# Side-chain swaps in a nanobody against a Marispirochaeta rubrerythrin domain

Target, a rubrerythrin diiron-binding domain-containing protein from Marispirochaeta: MKETILRLIDVSMNEYLRYRNSLEKPSLQRLMDTIIDQEREHKSEIEELEEYFFEGITRESMEEGIRSLSKPLDLKDDIAGLKDIMRREEAMADLFENLAGNITETEGRVFFTQYSLDERKHAGLVQSRLELESLT

Starting binder, a 118-residue nanobody (VHH): QVQLVESGGGLVQPGGSLRLSCAASGFTLSDYLMTWVRQAPGKGPEWIAVIVGDLIYSRTDSTKGRFTISRDNAKNTLYLQMTSLKPEDTALYYCAKARIYPERIDYRGPGTQVTVSS

Modelled complex:
């Protein structure tokens, strides 16, 4: 389970960096840099977690979240890209929330609840930006 | 700018109750792990209770269920309800924004003194 989560974060960082490098607006670049930096921090922190935090987590309990996050992203258009990033951040938040609900260790529940809140904050930042970019 | 300002401390008799408040500015409380910590004279800091998302976790070994953390998101304010206070609860109480563990404090307030004495 730990390795699967780390791979999902790597997909986010790689896709978000590719999108970020295609952007021309500095404010969008800064938004993406903020998100990418926090995803990198999440990866580093999760890499340090002991495997026992993931004990008792079944593939079945996480299957929907993993499948949802395995969908490719369409990042070619600034607006479409932001929409896909928002949906991915919400799916990551749901994954972490489900993890927290299935972990028996108090420390693990606290970790993944925090990661869920971080992803929901990213989705909210993207949503707010989408509203600004959609005004003409 | 991040700020945390505690209030509601003071002198109280054993068996009494206090409600501590922690007003936050510069960030949204509900986005983070928030904790109450106390430090008695000559002792190290001791976290008491944690709130993150909908999860509340209180230490039961030292407080024995007498202390309850809560949050009012509309006021961006954290609370600690203390009941059945004992002399050993005498300490400086502060709220903190933490990361991952309640011991990894990003920012804390100056604290409010609670003194339990007859």
């Amino acid at each position: 389970m730990k390795e699967t989560i780390l791979r999902l974060i790597d997909v986010s960082m790689n896709e978000y960096l590719r999108y970020r490098n295609s952007l021309e607006k500095p404010s969008l670049q800064r938004l993406m840099d903020t998100i990418i930096d926090q995803e990198r921090e999440h990866k580093s922190e999760i890499e340090e977690l002991e495997e026992y935090f993931f004990e008792g987590i079944t593939r079945e309990s996480m299957e929907e979240g993993i499948r949802s996050l395995s969908k490719p992203l369409d990042l070619k258009d600034d607006i479409a890209g932001l929409k896909d990033i928002m949906r991915r951040e919400e799916a990551m938040a749901d994954l972490f929330e489900n993890l927290a609900g299935n972990i028996t260790e108090t420390e693990g529940r606290v970790f993944f609840t925090q990661y869920s809140l971080d992803e929901r904050k990213h989705a909210g930042l993207v949503q707010s930006r989408l509203e600004l970019e959609s005004l003409t | 700018q991040v700020q945390l300002v505690e209030s509601g401390g003071g002198l109280v008799q054993p068996g009494g109750s206090l409600r501590l408040s922690c007003a936050a500015s510069g960030f949204t409380l509900s986005d983070y792990l928030m904790t109450w910590v106390r430090q008695a004279p000559g002792k190290g800091p001791e976290w008491i209770a944690v709130i993150v998302g909908d999860l509340i976790y209180s230490r039961t070994d030292s407080t024995k269920g007498r202390f309850t953390i809560s949050r009012d998101n509309a006021k961006n304010t954290l609370y600690l309800q203390m009941t059945s206070l004992k002399p050993e609860d005498t300490a400086l109480y502060y709220c903190a924004k933490a990361r991952i563990y309640p011991e990894r404090i990003d920012y804390r307030g100056p604290g409010t003194q609670v003194t339990v004495s007859s």

The site lay on the target's helices, where a hydrophobic patch at V110 and F111 adjoined polar T106, T113 and Q114 and acidic E41, E45, E48, E107 and D118. The starting nanobody placed CDR2 against target V110 and its neighbours, CDR3 against E45, F111, Q114 and D118, and CDR1 against Q114 and K121. Numbering is sequential along each chain and follows no antibody scheme.

All structures and binding effects described here came from computation rather than measurement. Each mutant was built on, and compared with, the best design up to that point, called the working design.

## 1. R99N

Binder R99, in CDR3, formed salt bridges with target E45 and D118. Swapping it for asparagine was predicted to strongly disfavor binding. The mutant could not be placed on the target with confidence, probably because a short, neutral amide lacked the reach and charge to pair with those carboxylates. The starting sequence remained the working design.

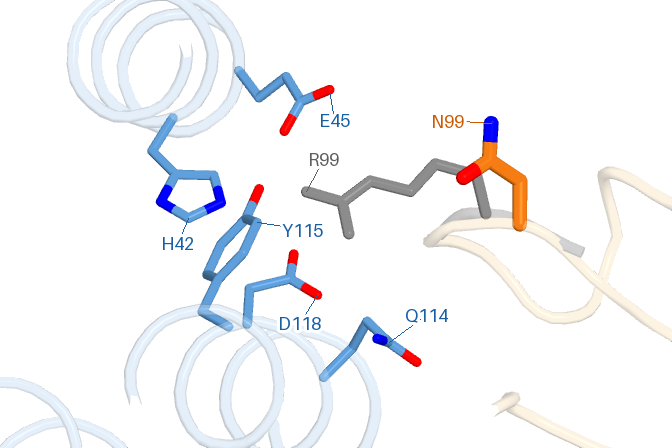
R99N near target H42, E45, Q114, Y115 and D118, with the old side chain gray, the new one orange and target residues blue. Throughout, dashed lines are the polar contacts of just the one model drawn; the text goes by what most predictions agree on, which may be fewer bonds.

## 2. R99G

This swap removed the binder side chain that bridged to target E45 and D118. The computed verdict on R99G was a large loss in affinity. No reliable binding mode emerged. Besides giving up the charge, glycine may have made CDR3 more flexible and costlier to order on binding. R99 was kept.

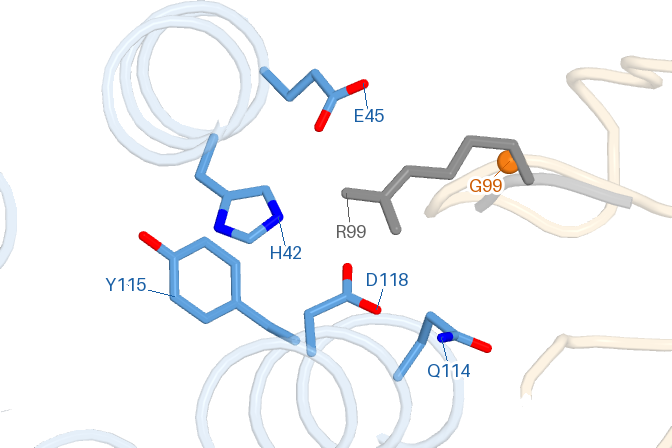
R99G beside target H42, E45, Q114, Y115 and D118.

## 3. L55V

In CDR2, binder L55 rested against target R109 and V110. When L55V was applied, the modelled association with the target strengthened greatly. Valine touched the same residues, so the contacts alone did not explain the gain. Its compact, β-branched side chain may have fitted this surface with less strain. The mutant became the working design.

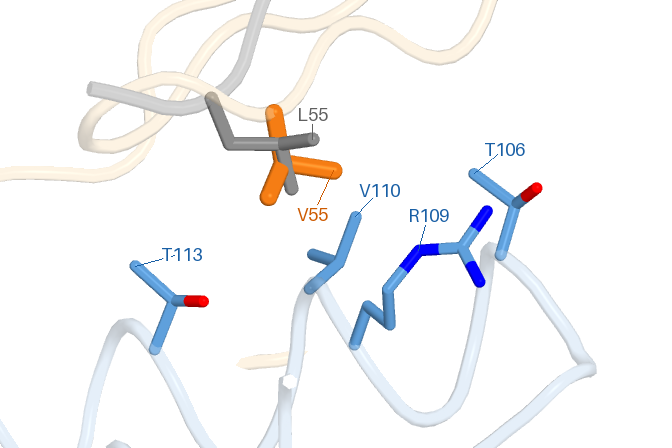
L55V with target T106, R109, V110 and T113.

## 4. Y57R

Binder Y57, also in CDR2, lay against target T106 and E107. The Y57R substitution reduced predicted affinity. Arginine kept both contacts, reached target V110 and formed a salt bridge with E107. Elsewhere, binder R59 paired with target E107, binder R104 paired with target E41, and binder P102 met target E45.

These added contacts did not account for the loss. One possibility is that stripping water from a charged group beside hydrophobic V110 cost more than the ion pairs returned. The swap was dropped.

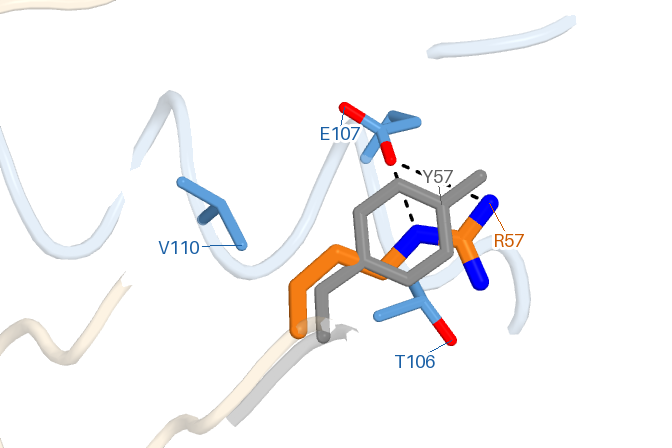
Y57R next to target T106, E107 and V110.

## 5. R104M

In the working design, R104 of CDR3 formed a salt bridge with target E45. When the binder took on R104M, its predicted engagement was severely impaired, and no dependable complex was obtained. Methionine is long and flexible but uncharged, which suggested that length alone was insufficient beside this acidic surface. R104 stayed.

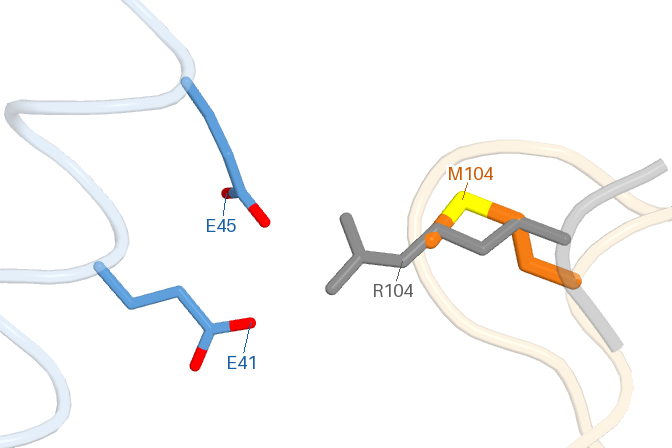
R104M near target E41 and E45.

## 6. R104E

This mutant reversed the charge of binder R104, the partner of target E45. With R104E installed, the nanobody was predicted to be a far inferior binder. Its placement on the target was uncertain, plausibly because the new carboxylate would repel target E41 and E45. The working design was unchanged.

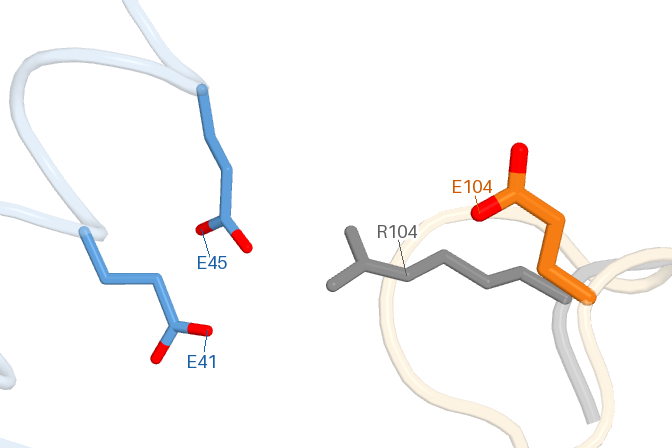
R104E, laid onto the earlier design's pose, with target E41 and E45.

## 7. R104N

Here a small polar amide replaced the binder arginine that paired with target E45. In the model, R104N heavily disfavored binding. Asparagine made no consistent contact with the target, and binder I100 lost its backbone hydrogen bond to target Q114. Taken with the methionine and glutamate mutants, this suggested that a long cation at 104 helped hold CDR3 in place. Arginine was retained.

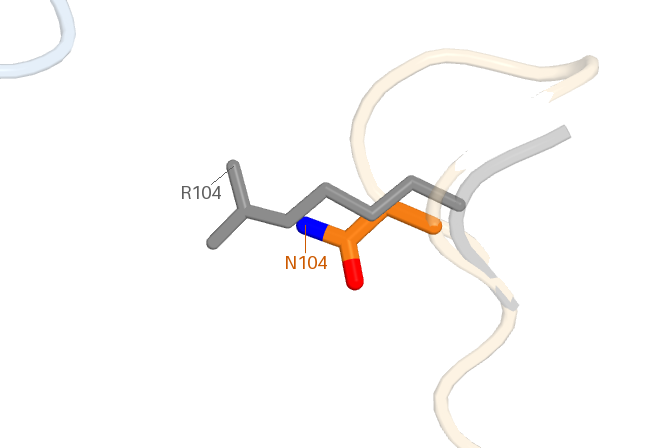
R104N, with the old binder laid onto the new pose and no target residue close enough to draw.

## 8. R99H

Histidine replaced binder R99, the CDR3 partner of target E45 and D118. The calculation pointed to a steep drop in affinity and gave no trustworthy bound arrangement. Histidine is shorter than arginine and mostly uncharged at neutral pH, so, like asparagine and glycine, it probably could not sustain the salt bridges. The swap was discarded.

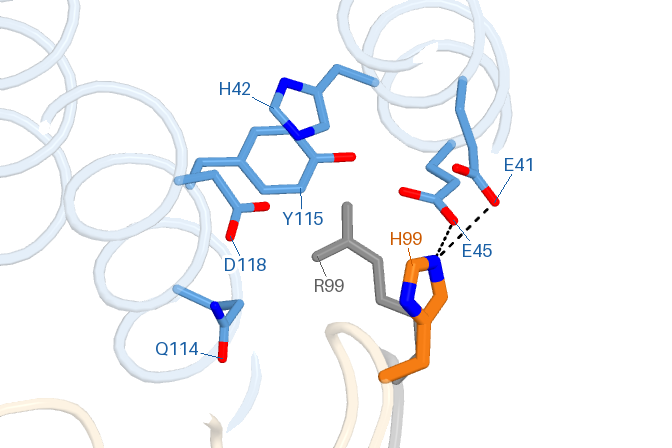
R99H among target E41, H42, E45, Q114, Y115 and D118.

## 9. V52I

Binder V52, in CDR2, nestled against target V110, T113 and Q114. With V52I applied, binding was expected to weaken. Isoleucine preserved these contacts and also reached target L117, so the wider footprint brought no benefit. The extra methylene may have crowded a space that valine already filled. V52 was kept.

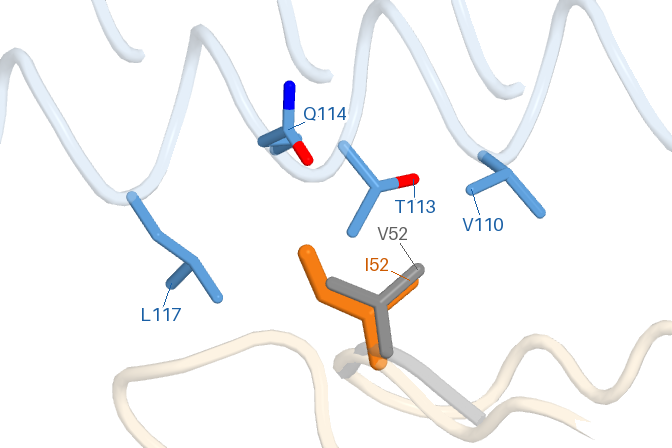
V52I against target V110, T113, Q114 and L117.

## 10. L33I

In CDR1, binder L33 leaned on target Q114. The L33I substitution lowered computed affinity. Isoleucine still touched Q114, leaving no evident cause in the contacts. Moving the branch point closer to the backbone may have made the fit less comfortable. Leucine remained in the working design.

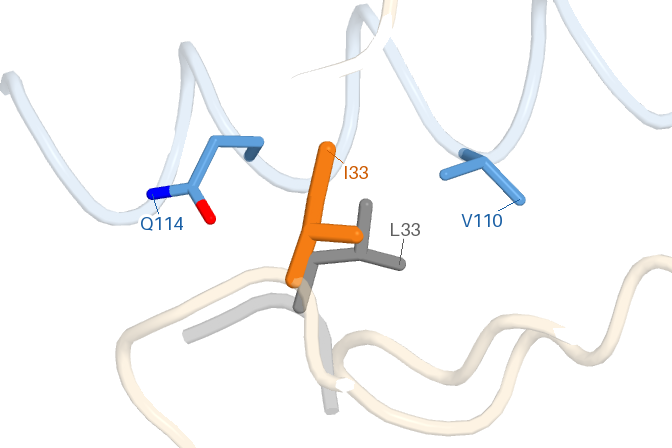
L33I beside target V110 and Q114.

## 11. V52Y

This swap put an aromatic ring where binder V52 met target V110, T113 and Q114. Once the binder took on V52Y, its modelled engagement was greatly impaired, and no convincing docked structure was found. Both this and the milder isoleucine result were consistent with a space too tight for side chains larger than valine. The swap was not carried forward.

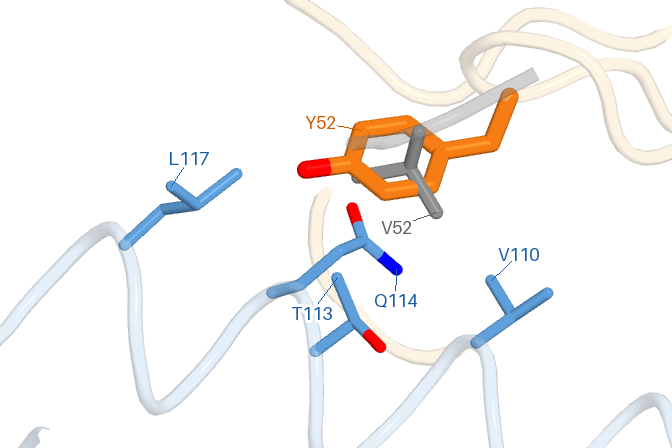
V52Y with target V110, T113, Q114 and L117.

## 12. Y57L

Leucine replaced binder Y57, which contacted target T106 and E107. With Y57L installed, the nanobody was predicted to be a superior binder. Leucine held those contacts and added target V110, while binder R59 and R104 formed salt bridges with target E107 and E41, respectively.

The same additions had appeared with Y57R, so they could not by themselves explain the gain. More likely, an uncharged aliphatic side chain suited the edge of the hydrophobic patch better than tyrosine or arginine. The working design became L55V+Y57L.

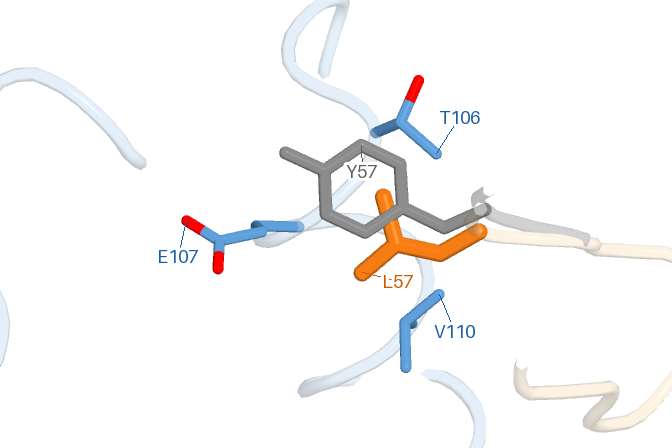
Y57L next to target T106, E107 and V110.

## 13. G53T

Binder G53, in CDR2, only grazed target T113 and L117. Threonine at this position was computed to disfavor binding. It settled against both residues, but other contacts disappeared: binder V50 with target V110, binder V52 with target Q114, and binder V55 with target R109. The added side chain may have propped the loop away from the helix or altered its backbone. Glycine stayed.

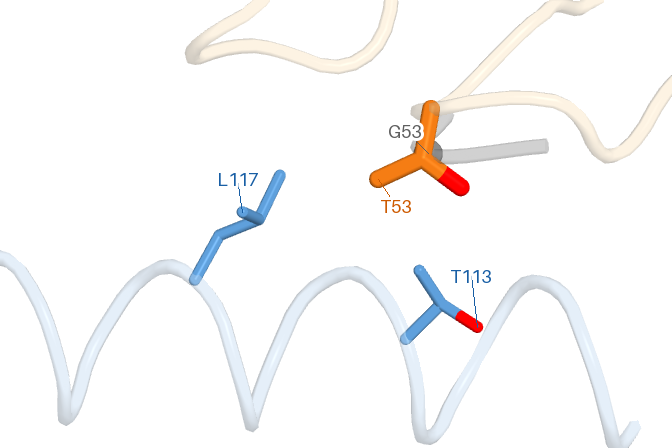
G53T facing target T113 and L117.

## 14. V55Y

Binder V55 sat against target R109 and V110. The prediction for V55Y was a large loss in affinity. Tyrosine touched target R109 and T113 but no longer V110, which also lost contact with binder V50 and L57. The ring probably displaced CDR2 from the hydrophobic patch, in keeping with valine's advantage over the larger leucine. V55 was retained.

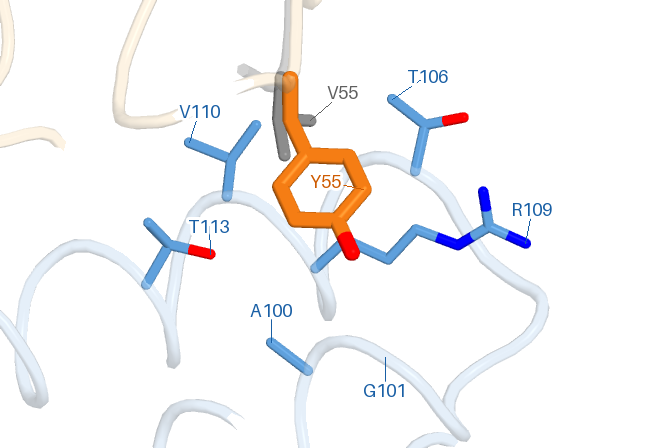
V55Y near target T106, R109, V110 and T113.

## 15. P102R

In CDR3, binder P102 lay against target E45. When P102R was applied, predicted binding strengthened. The arginine itself only brushed target E48, but new contacts formed at target Q114: packing from binder L33 and R99, and a backbone hydrogen bond from binder A98. The benefit therefore seemed indirect. Removing proline's constraint may have let CDR3 settle, and the added positive charge may have complemented the acidic surroundings. The swap was carried forward.

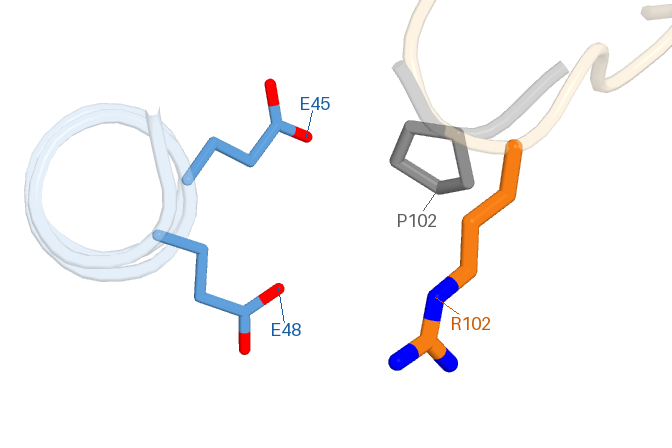
P102R with target E45 and E48.

## The final design and the target's preferences

The best design overall was L55V+Y57L+P102R, which was predicted to bind far better than the start.

Final sequence: QVQLVESGGGLVQPGGSLRLSCAASGFTLSDYLMTWVRQAPGKGPEWIAVIVGDVILSRTDSTKGRFTISRDNAKNTLYLQMTSLKPEDTALYYCAKARIYRERIDYRGPGTQVTVSS

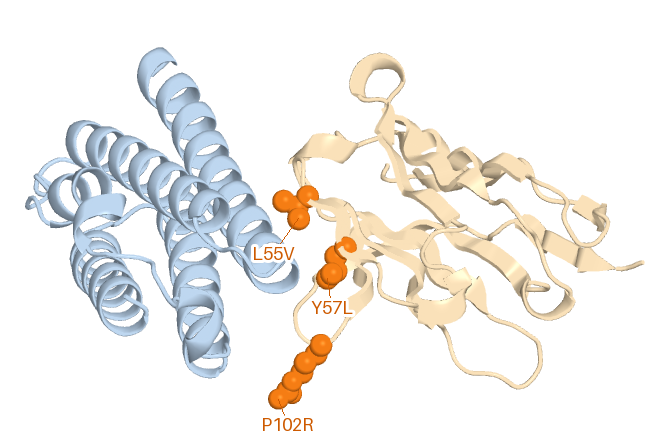
The whole final complex, with the target pale blue, the binder pale orange and the side chains that differ from the start as orange spheres.

The predictions favor compact aliphatic side chains around target V110, supplied by binder V50, V52, V55 and L57, with binder I100 and Y101 covering target F111. Target Q114 is a second hub, hydrogen-bonded to the backbone of binder A98 and I100 and flanked by binder L33, V52 and R99. Binder D31 and Y32 meet target K121.

For the acidic part of the site, the predictions favor arginine at binder positions 99 and 104, paired in the final model with target D118 and E41, while binder R59 pairs with target E107. They also prefer arginine to proline at 102.

They argue against losing the arginine at 99 or 104, adding bulk at V52, G53 or V55, placing arginine at 57, or using isoleucine at 33. Extra contacts alone did not ensure better predicted binding, which seemed to depend on matching each side chain's size and charge to the surface it faced.